How can a small protein grip a surface that is partly greasy, partly charged and partly bare backbone? This site on an archaeal 4a-hydroxytetrahydrobiopterin dehydratase sets a helix beside a strand, mixing nonpolar side chains with acids and amides. A binder must displace water from both while giving any polar group it buries a new partner.

Target sequence: MMILTFGADFLSWKVIDEHHLEKNFSFEDFITALDFVNKAGQVCEEQDHHAEFILSWGSVIVKTWSHDVNSITERDYRLAEGIDGVYSNGPQR

Starting binder, 66 residues: NMVVEIRRTAETRTFFIRERSLIEALRRLRELVEEYGDEYEPEVSPIHEDPEGFQVVLIRFRRRPQ

A model of the two together, with the target as the first chain:
């Protein structure tokens, strides 16, 4: 069995304090990071589920949890998958 | 729905964005970055939902070194 091991930058989402999923996405500059947040925001709208975005020069940290239960649900995993898809289609060849 | 400049100094300009949807909040954020980003370096707070369901973010523009 081959397990793809990712560093914090592109690996699987981390479960934080049994409360939220969190992942740090890397970019070349502020504008490319902002473009990612715009596209990730469209995914949030399509799924009717939202994340917290921490946008910095070259970095976006995404946090998602379900406010109705103040914890992680399947909705958060589905959103995380959609947001990974935005990143995979962005800066790569 | 609002974009308000909440602080201005010789070195900084700070705006608060509060919109009913994430897409609208991001649109306002992009507009401010397009307007001020050439002369100022942007710094953005977490973009998140407030208790009333609005999408909120602070953005501070700090004047770039000459």
């Amino acid at each position: 069995m081959m397990i793809l091991t990712f560093g914090a930058d592109f690996l699987s989402w981390k479960v934080i304090d049994e409360h939220h999923l969190e992942k740090n996405f890397s970019f070349e500059d502020f504008i490319t990071a902002l473009d990612f947040v715009n596209k990730a925001g469209q995914v949030c709208e399509e799924q009717d589920h939202h994340a917290e975005f921490i946008l910095s020069w070259g970095s976006v940290i995404v946090k998602t949890w379900s406010h109705d239960v103040n914890s992680i649900t399947e909705r958060d995993y589905r959103l995380a998958e959609g947001i990974d898809g935005v990143y995979s289609n962005g800066p790569q060849r | 729905n609002m974009v308000v400049e909440i602080r201005r100094t010789a070195e900084t300009r700070t705006f608060f964005i509060r919109e009913r949807s994430l897409i609208e909040a991001l649109r306002r954020l992009r507009e401010l970055v397009e307007e001020y980003g050439d002369e100022y370096e942007p710094e953005v707070s977490p973009i998140h939902e407030d208790p009333e369901g609005f999408q909120v973010v602070l953005i501070r523009f700090r004047r770039r070194p000459q």

The structures and binding effects described here, however plausible, are computed rather than measured.

At the start, the binder's first helix lies against the target helix, and its third strand pairs with the target strand. Each step makes replacements in the running best, initially this starting design. Target residues are always identified as such; all others belong to the binder.

## Step 1: position 26

Leu26, in the binder helix, rests against target Val37 and Asn38. Should leucine 26 to asparagine be considered a gain-of-binding variant?

Result: No, a large loss is predicted, and no reliable complex emerges. Asparagine is close to leucine in size, but its amide probably suits the nonpolar target Val37 poorly.

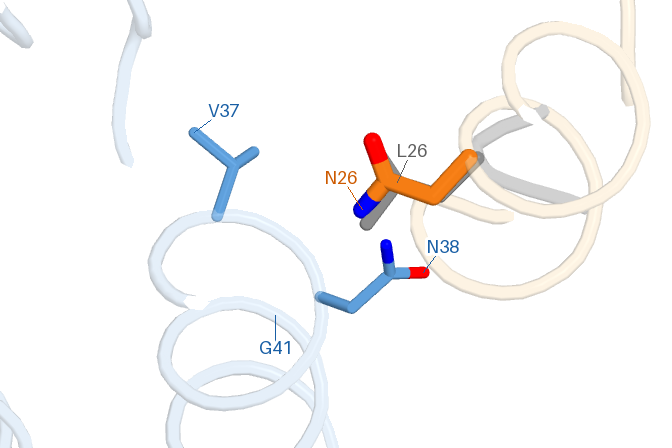
Leucine 26 to asparagine, overlaid on the earlier pose near target Val37, Asn38 and Gly41, with the old side chain gray, the new one orange and target residues blue. Only one of the repeated predictions is pictured each time, with dashes for its possible hydrogen bonds; some don't hold up in repeat predictions, and the text doesn't count them.

## Step 2: position 42

Pro42, in the third strand, sits against target Phe30. Is proline 42 to tryptophan better, worse or the same as the running best?

Result: Far worse in predicted binding, with no dependable placement. The bulky indole may not fit, or the strand may need proline's rigidity.

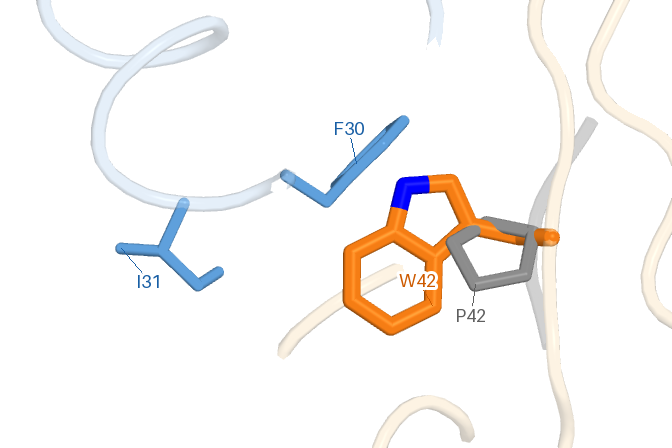
Proline 42 to tryptophan, overlaid on the earlier pose near target Phe30 and Ile31.

## Step 3: positions 29 and 49

Helix residue Leu29 grazes target Leu34 and Leu55, while strand residue Glu49 has no lasting contact. How do leucine 29 to alanine and glutamate 49 to arginine affect complex formation?

Result: It is predicted to be strongly disfavoured, and the binder finds no settled position. The faint original contacts do not explain this, although Leu29 might support the binder's own fold.

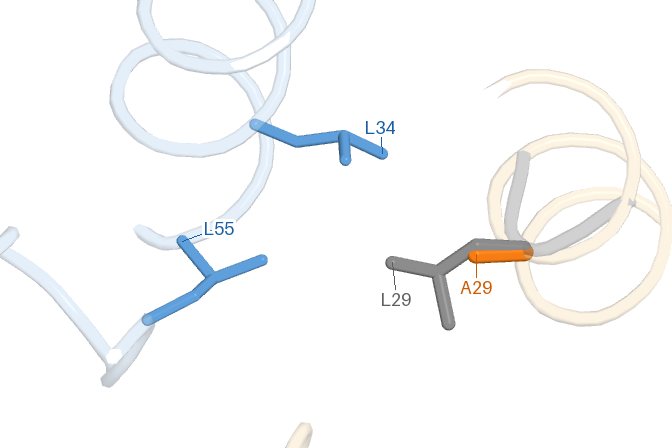
Leucine 29 to alanine, overlaid on the earlier pose near target Leu34 and Leu55.

## Step 4: position 26

Leu26 spans target Val37 and Asn38. Does leucine 26 to alanine gain binding?

Result: No, it is predicted to lose binding. Ala26 keeps target Asn38 but no longer reaches target Val37, suggesting that a methyl group is too short for this patch.

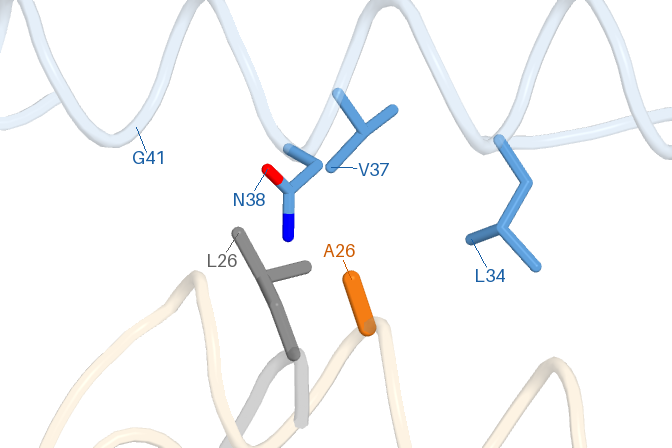
Leucine 26 to alanine beside target Leu34, Val37, Asn38 and Gly41.

## Step 5: position 48

His48, in the third strand, lies against target Glu52. Is histidine 48 to arginine better, worse or the same for binding?

Result: About the same in the prediction, so the starting design stays. Arg48 forms a salt bridge with target Glu52, but the cost of drawing both charges from water may cancel the attraction.

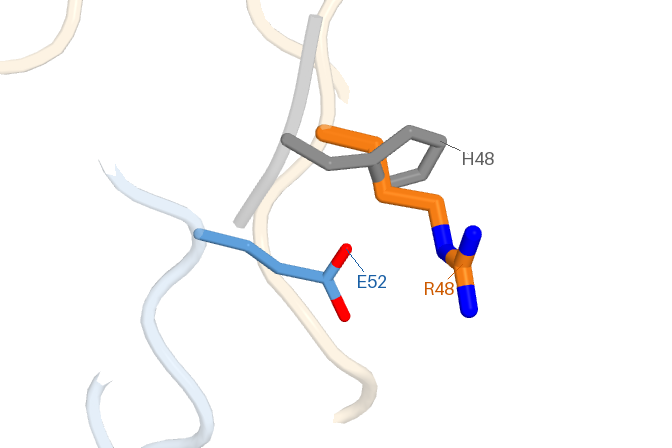
Histidine 48 to arginine beside target Glu52.

## Step 6: positions 44 and 46

Along the same strand, Val44 touches target Phe30, and Pro46 touches target Glu52 and Ile54. What do valine 44 to threonine and proline 46 to arginine do to complex formation?

Result: It is predicted to be strongly favoured, and both replacements enter the running best. Arg46 makes a salt bridge with target Glu52, while Thr44 only skims the target strand. Between them, Ser45 gains packing and a backbone hydrogen bond with target Leu55. Removing proline may let the strands pair further, though neither replacement is tested alone.

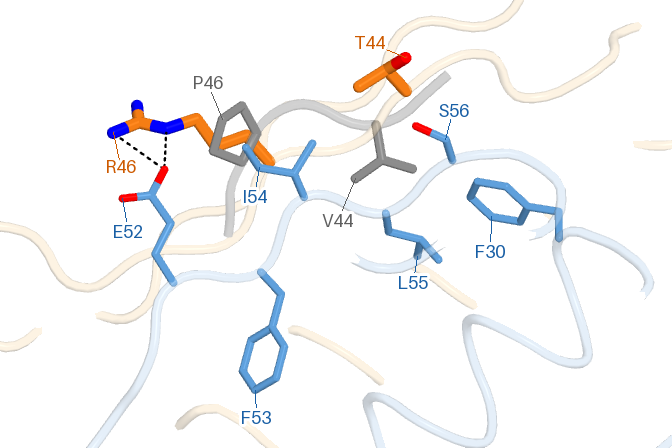
Proline 46 to arginine and valine 44 to threonine beside target Phe30 and Glu52 through Ser56.

## Step 7: positions 44 and 45

Thr44 brushes target Ile54, Leu55 and Ser56, and Ser45 pairs with target Leu55. Should threonine 44 to methionine with serine 45 to phenylalanine count as a gain of binding?

Result: No, a loss is predicted. Met44 meets target Ser56, and Phe45 keeps the backbone bond while touching target Phe30, Leu34, Val37 and Leu55. However, Leu26 loses target Val37 and Asn38, so the added bulk may shift the binder helix.

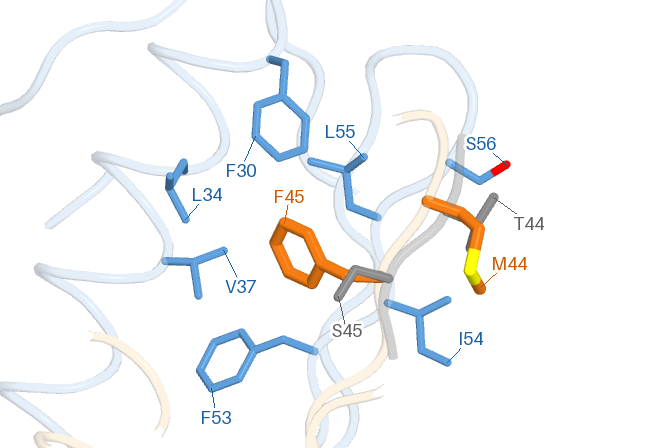
Serine 45 to phenylalanine and threonine 44 to methionine beside target Phe30, Leu34, Val37, Leu55 and Ser56.

## Step 8: position 30

Helix residue Arg30 leans on target Leu34 and forms a salt bridge with target Asp35. How does arginine 30 to lysine compare with the running best?

Result: Predicted binding is about the same, and arginine stays. Lys30 keeps target Leu34 without the salt bridge, and Thr44 gains a hydrogen bond to target Ser56. The bridge appears dispensable.

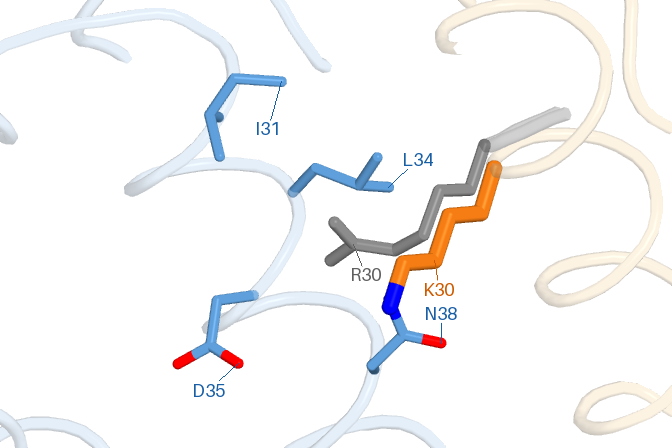
Arginine 30 to lysine beside target Ile31, Leu34, Asp35 and Asn38.

## Step 9: positions 26, 30 and 47

Leu26 meets target Val37 and Asn38, and Arg30 meets target Leu34 and Asp35. Strand residue Ile47 bonds to the backbone of target Phe53 and touches target Phe53 and Leu55. How does complex formation respond to leucine 26 to valine, arginine 30 to lysine and isoleucine 47 to arginine?

Result: It is predicted to be strongly disfavoured, with no trustworthy arrangement. Lys30 alone is neutral, so suspicion falls on the shorter Val26 and on the charge Arg47 brings to a nonpolar spot.

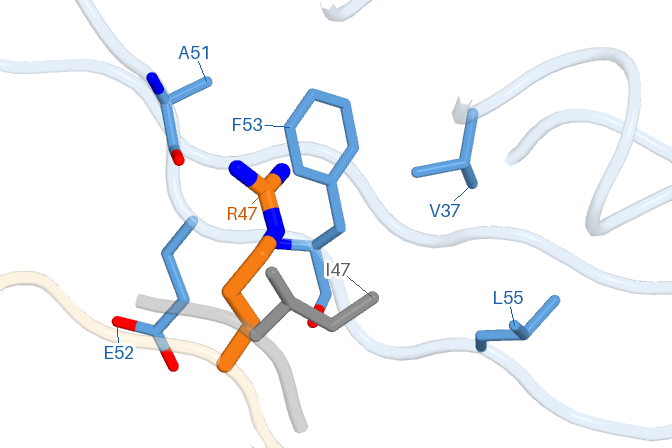
Isoleucine 47 to arginine, overlaid on the earlier pose near target Val37, Phe53 and Leu55.

## Step 10: positions 23, 30 and 44

Helix residue Ile23 lightly touches target Asn38, Gly41 and Gln42. Arg30 engages target Leu34 and Asp35, and Thr44 skims the target strand. Do isoleucine 23 to leucine, arginine 30 to glutamine and threonine 44 to valine make a gain-of-binding variant?

Result: Yes, a gain is predicted, and all three are carried forward. Leu23 settles against target Gln42 and Glu45, and Leu22 gains target Cys44, although Leu26 loses target Asn38. Gln30 and Val44 make only glancing contacts. Leucine branches farther from the backbone than isoleucine and may fit better here, but its contribution is not isolated.

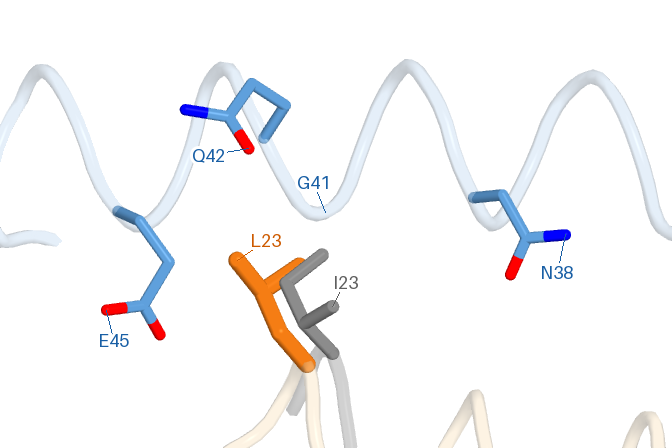
Isoleucine 23 to leucine beside target Asn38, Gly41, Gln42 and Glu45.

## Step 11: position 55

Gln55, in the binder's fourth strand, scarcely reaches target His50. Is glutamine 55 to phenylalanine better, worse or the same as the running best?

Result: Better in predicted binding, and it becomes the running best. Phe55 lies against target His50, probably offering the imidazole a broader, flatter surface than flexible glutamine does.

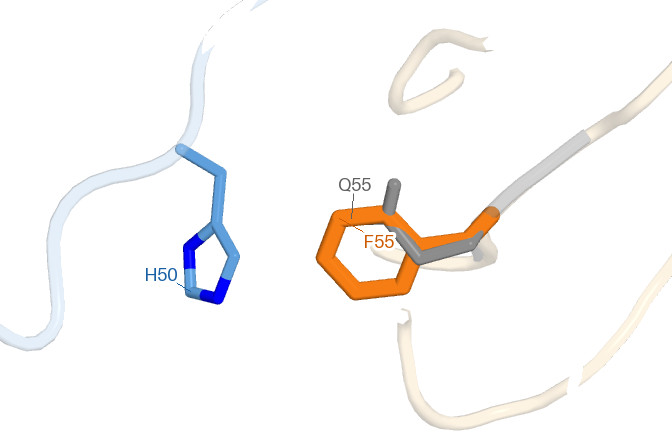
Glutamine 55 to phenylalanine beside target His50.

## Step 12: positions 22, 23 and 24

In the helix, Leu22 covers target Gly41, Cys44 and His50, and Leu23 covers target Gly41, Gln42 and Glu45. Glu24 has no regular partner. Do leucine 22 to glutamine, leucine 23 to alanine and glutamate 24 to alanine favour complex formation?

Result: It is predicted to be disfavoured. Gln22 touches target His50 and Phe53 and hydrogen-bonds to the backbone of target Ala51. Ala23 retains only target Glu45, and Ala24 stays clear. The new bond and added contacts farther along the helix apparently cannot repay the lost leucine packing.

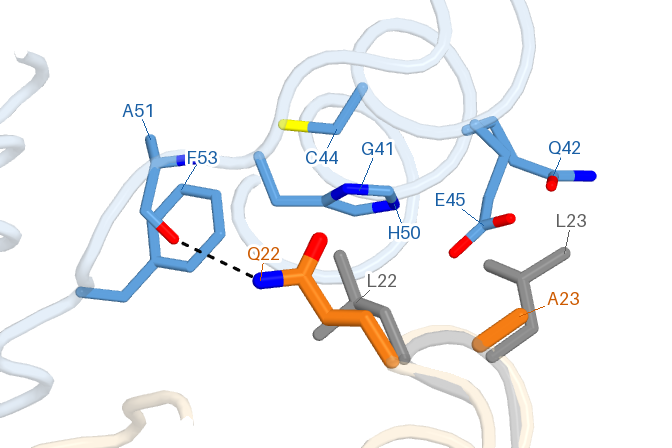
Leucine 22 to glutamine and leucine 23 to alanine beside target Gly41, Cys44, Glu45, His50, Ala51 and Phe53.

## Step 13: positions 47 and 55

Ile47 pairs with target Phe53, and Phe55 rests on target His50. Is isoleucine 47 to phenylalanine with phenylalanine 55 to threonine a gain-of-binding variant?

Result: No, predicted binding falls sharply. Phe47 keeps the backbone bond and reaches target Val37, Phe53 and Leu55, while Glu41 and Glu43 engage target Trp57. Yet neither Thr55 nor Leu22 holds target His50, and the helix also loses target Cys44 and Gln42. Loosening that end plausibly outweighs the gains.

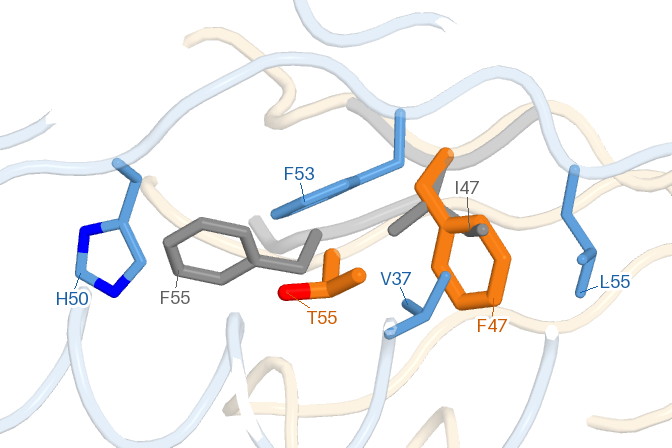
Isoleucine 47 to phenylalanine and phenylalanine 55 to threonine beside target Val37, His50, Phe53 and Leu55.

## Step 14: position 26

Leu26 now rests on target Val37. Is leucine 26 to serine better, worse or the same for binding?

Result: Far worse, by prediction. Ser26 hydrogen-bonds to target Asn38 but leaves target Val37, and the third strand loses packing against target Phe53 and Leu55. As with asparagine and alanine, the likely deficit is nonpolar bulk.

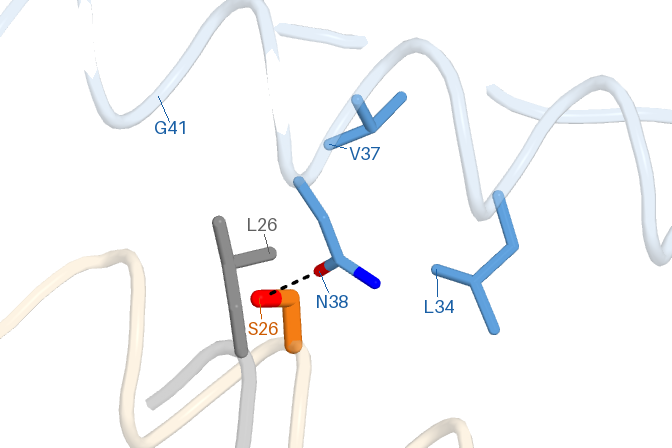
Leucine 26 to serine beside target Leu34, Val37, Asn38 and Gly41.

## Step 15: positions 23, 26 and 43

Leu23 contacts target Gly41, Gln42 and Glu45, and Leu26 contacts target Val37. Strand residue Glu43 grazes target Phe30 and Leu55 through Trp57. What happens to complex formation with leucine 23 to lysine, leucine 26 to lysine and glutamate 43 to leucine?

Result: It is predicted to be strongly disfavoured, with no convincing placement. Burying lysine's charge against target Val37 is a likely cost, though the other replacements may contribute.

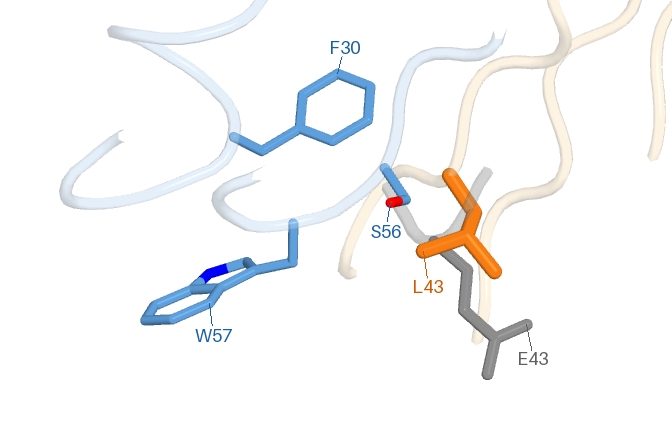
Glutamate 43 to leucine, overlaid on the earlier pose near target Phe30, Ser56 and Trp57.

## Step 16: positions 26, 45 and 55

Leu26, Ser45 and Phe55 meet target Val37, Leu55 and His50, respectively. Do leucine 26 to histidine, serine 45 to methionine and phenylalanine 55 to tryptophan gain binding?

Result: No, a large loss is predicted, and the binder sits differently. His26 lies among target Phe10, Trp13, Val15 and Tyr77, hydrogen-bonding to all but the valine, while Met45 and Trp55 lack stable contacts. The original site may not accommodate these larger side chains together.

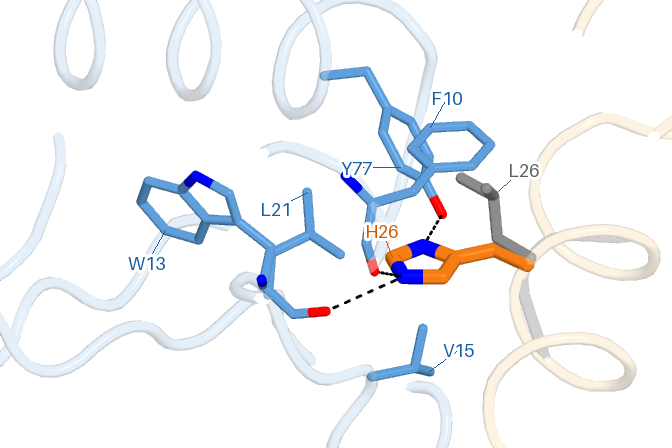
Leucine 26 to histidine near target Phe10, Trp13, Val15 and Tyr77, with the old binder overlaid on the new pose.

## Step 17: positions 42, 47 and 55

Pro42, Ile47 and Phe55 touch target Phe30, Phe53 and His50, respectively. How does a variant with proline 42 to phenylalanine, isoleucine 47 to phenylalanine and phenylalanine 55 to leucine compare with the running best?

Result: Predicted binding is far worse, with no well-defined complex. All three positions remain nonpolar, which suggests a problem of shape.

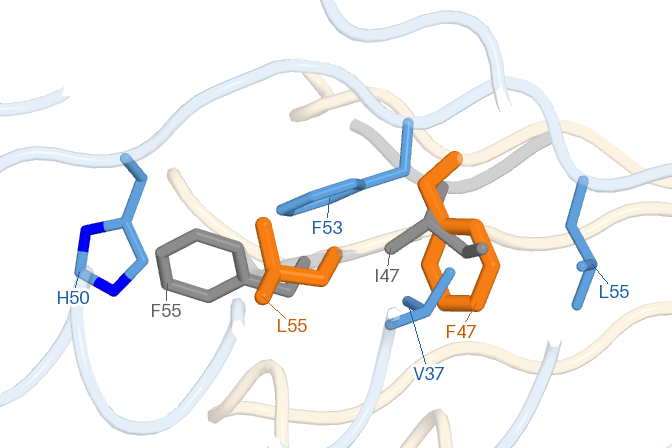
Isoleucine 47 to phenylalanine and phenylalanine 55 to leucine beside target Val37, His50, Phe53 and Leu55.

## Step 18: positions 30 and 47

In the running best, Gln30 hydrogen-bonds to target Asn38, and Ile47 pairs with target Phe53. How do glutamine 30 to phenylalanine and isoleucine 47 to leucine affect complex formation?

Result: It is predicted to be strongly disfavoured. Phe30 trades the hydrogen bond for contact with target Leu34, while Leu47 preserves isoleucine's contacts. These changes hardly explain so large a drop, though leucine's weaker preference for strands may matter.

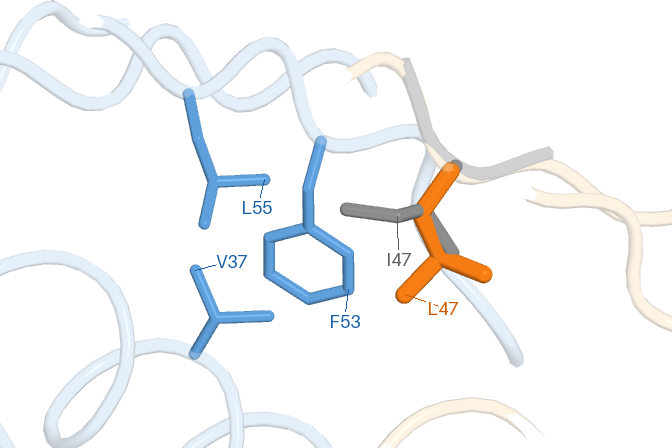
Isoleucine 47 to leucine beside target Val37, Phe53 and Leu55.

## Step 19: position 59

Ile59, in the fourth strand, just brushes target Phe30. Should isoleucine 59 to arginine be considered a gain-of-binding variant?

Result: No, a large loss is predicted. Arg59 and Val33 now contact target Phe30, but Gln30 loses its bond to target Asn38 and Val33 leaves target Leu34. A long, charged side chain may disturb how the binder helix sits.

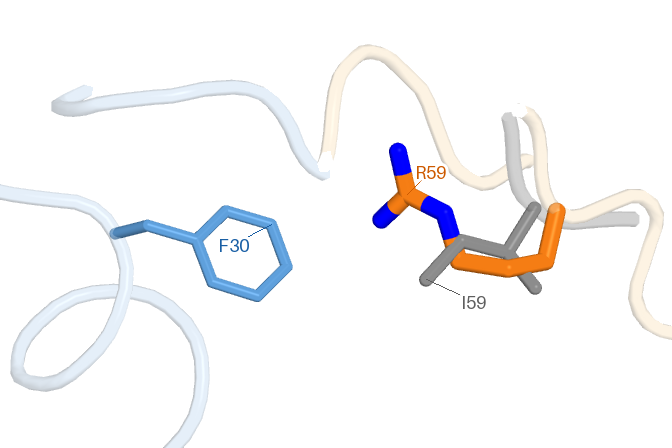
Isoleucine 59 to arginine beside target Phe30.

## What this target wants

The overall best design comes from step 11 and is predicted to bind far better than the start, through a confidently modelled interface. It carries isoleucine 23 to leucine, arginine 30 to glutamine, proline 46 to arginine and glutamine 55 to phenylalanine, with position 44 back to valine.

Final binder: NMVVEIRRTAETRTFFIRERSLLEALRRLQELVEEYGDEYEPEVSRIHEDPEGFFVVLIRFRRRPQ

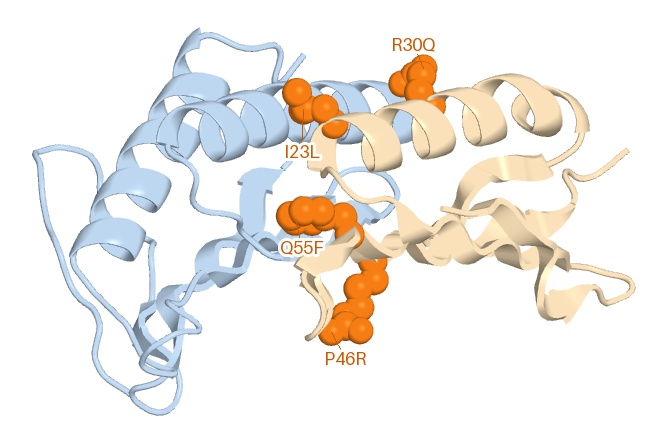
The final complex, with the target pale blue, the binder pale orange and side chains that differ from the start as orange spheres.

The predictions favour a binder helix with leucines at 22, 23 and 26, covering the target from Val37 past Gly41 to Cys44 and Glu45. The evidence is clearest for Leu26, where every smaller or polar replacement fares worse. Leu29 and Val33 add cover over target Leu34, and Gln30 offers an amide to target Asn38.

Alongside, they favour a strand that pairs through Ser45 and Ile47 with the backbone of target Leu55 and Phe53. The preferred pattern, drawn from combined replacements, is a small residue at 45, arginine rather than proline at 46 facing target Glu52, and isoleucine at 47. At the two ends of the site, compact Pro42 suits target Phe30, and aromatic Phe55 suits target His50.

The predictions argue against large rings at 42, 45 and 47, and against charge at 26, 47 and 59. They also discourage adding a hydrogen bond or extra bulk at the expense of existing nonpolar packing.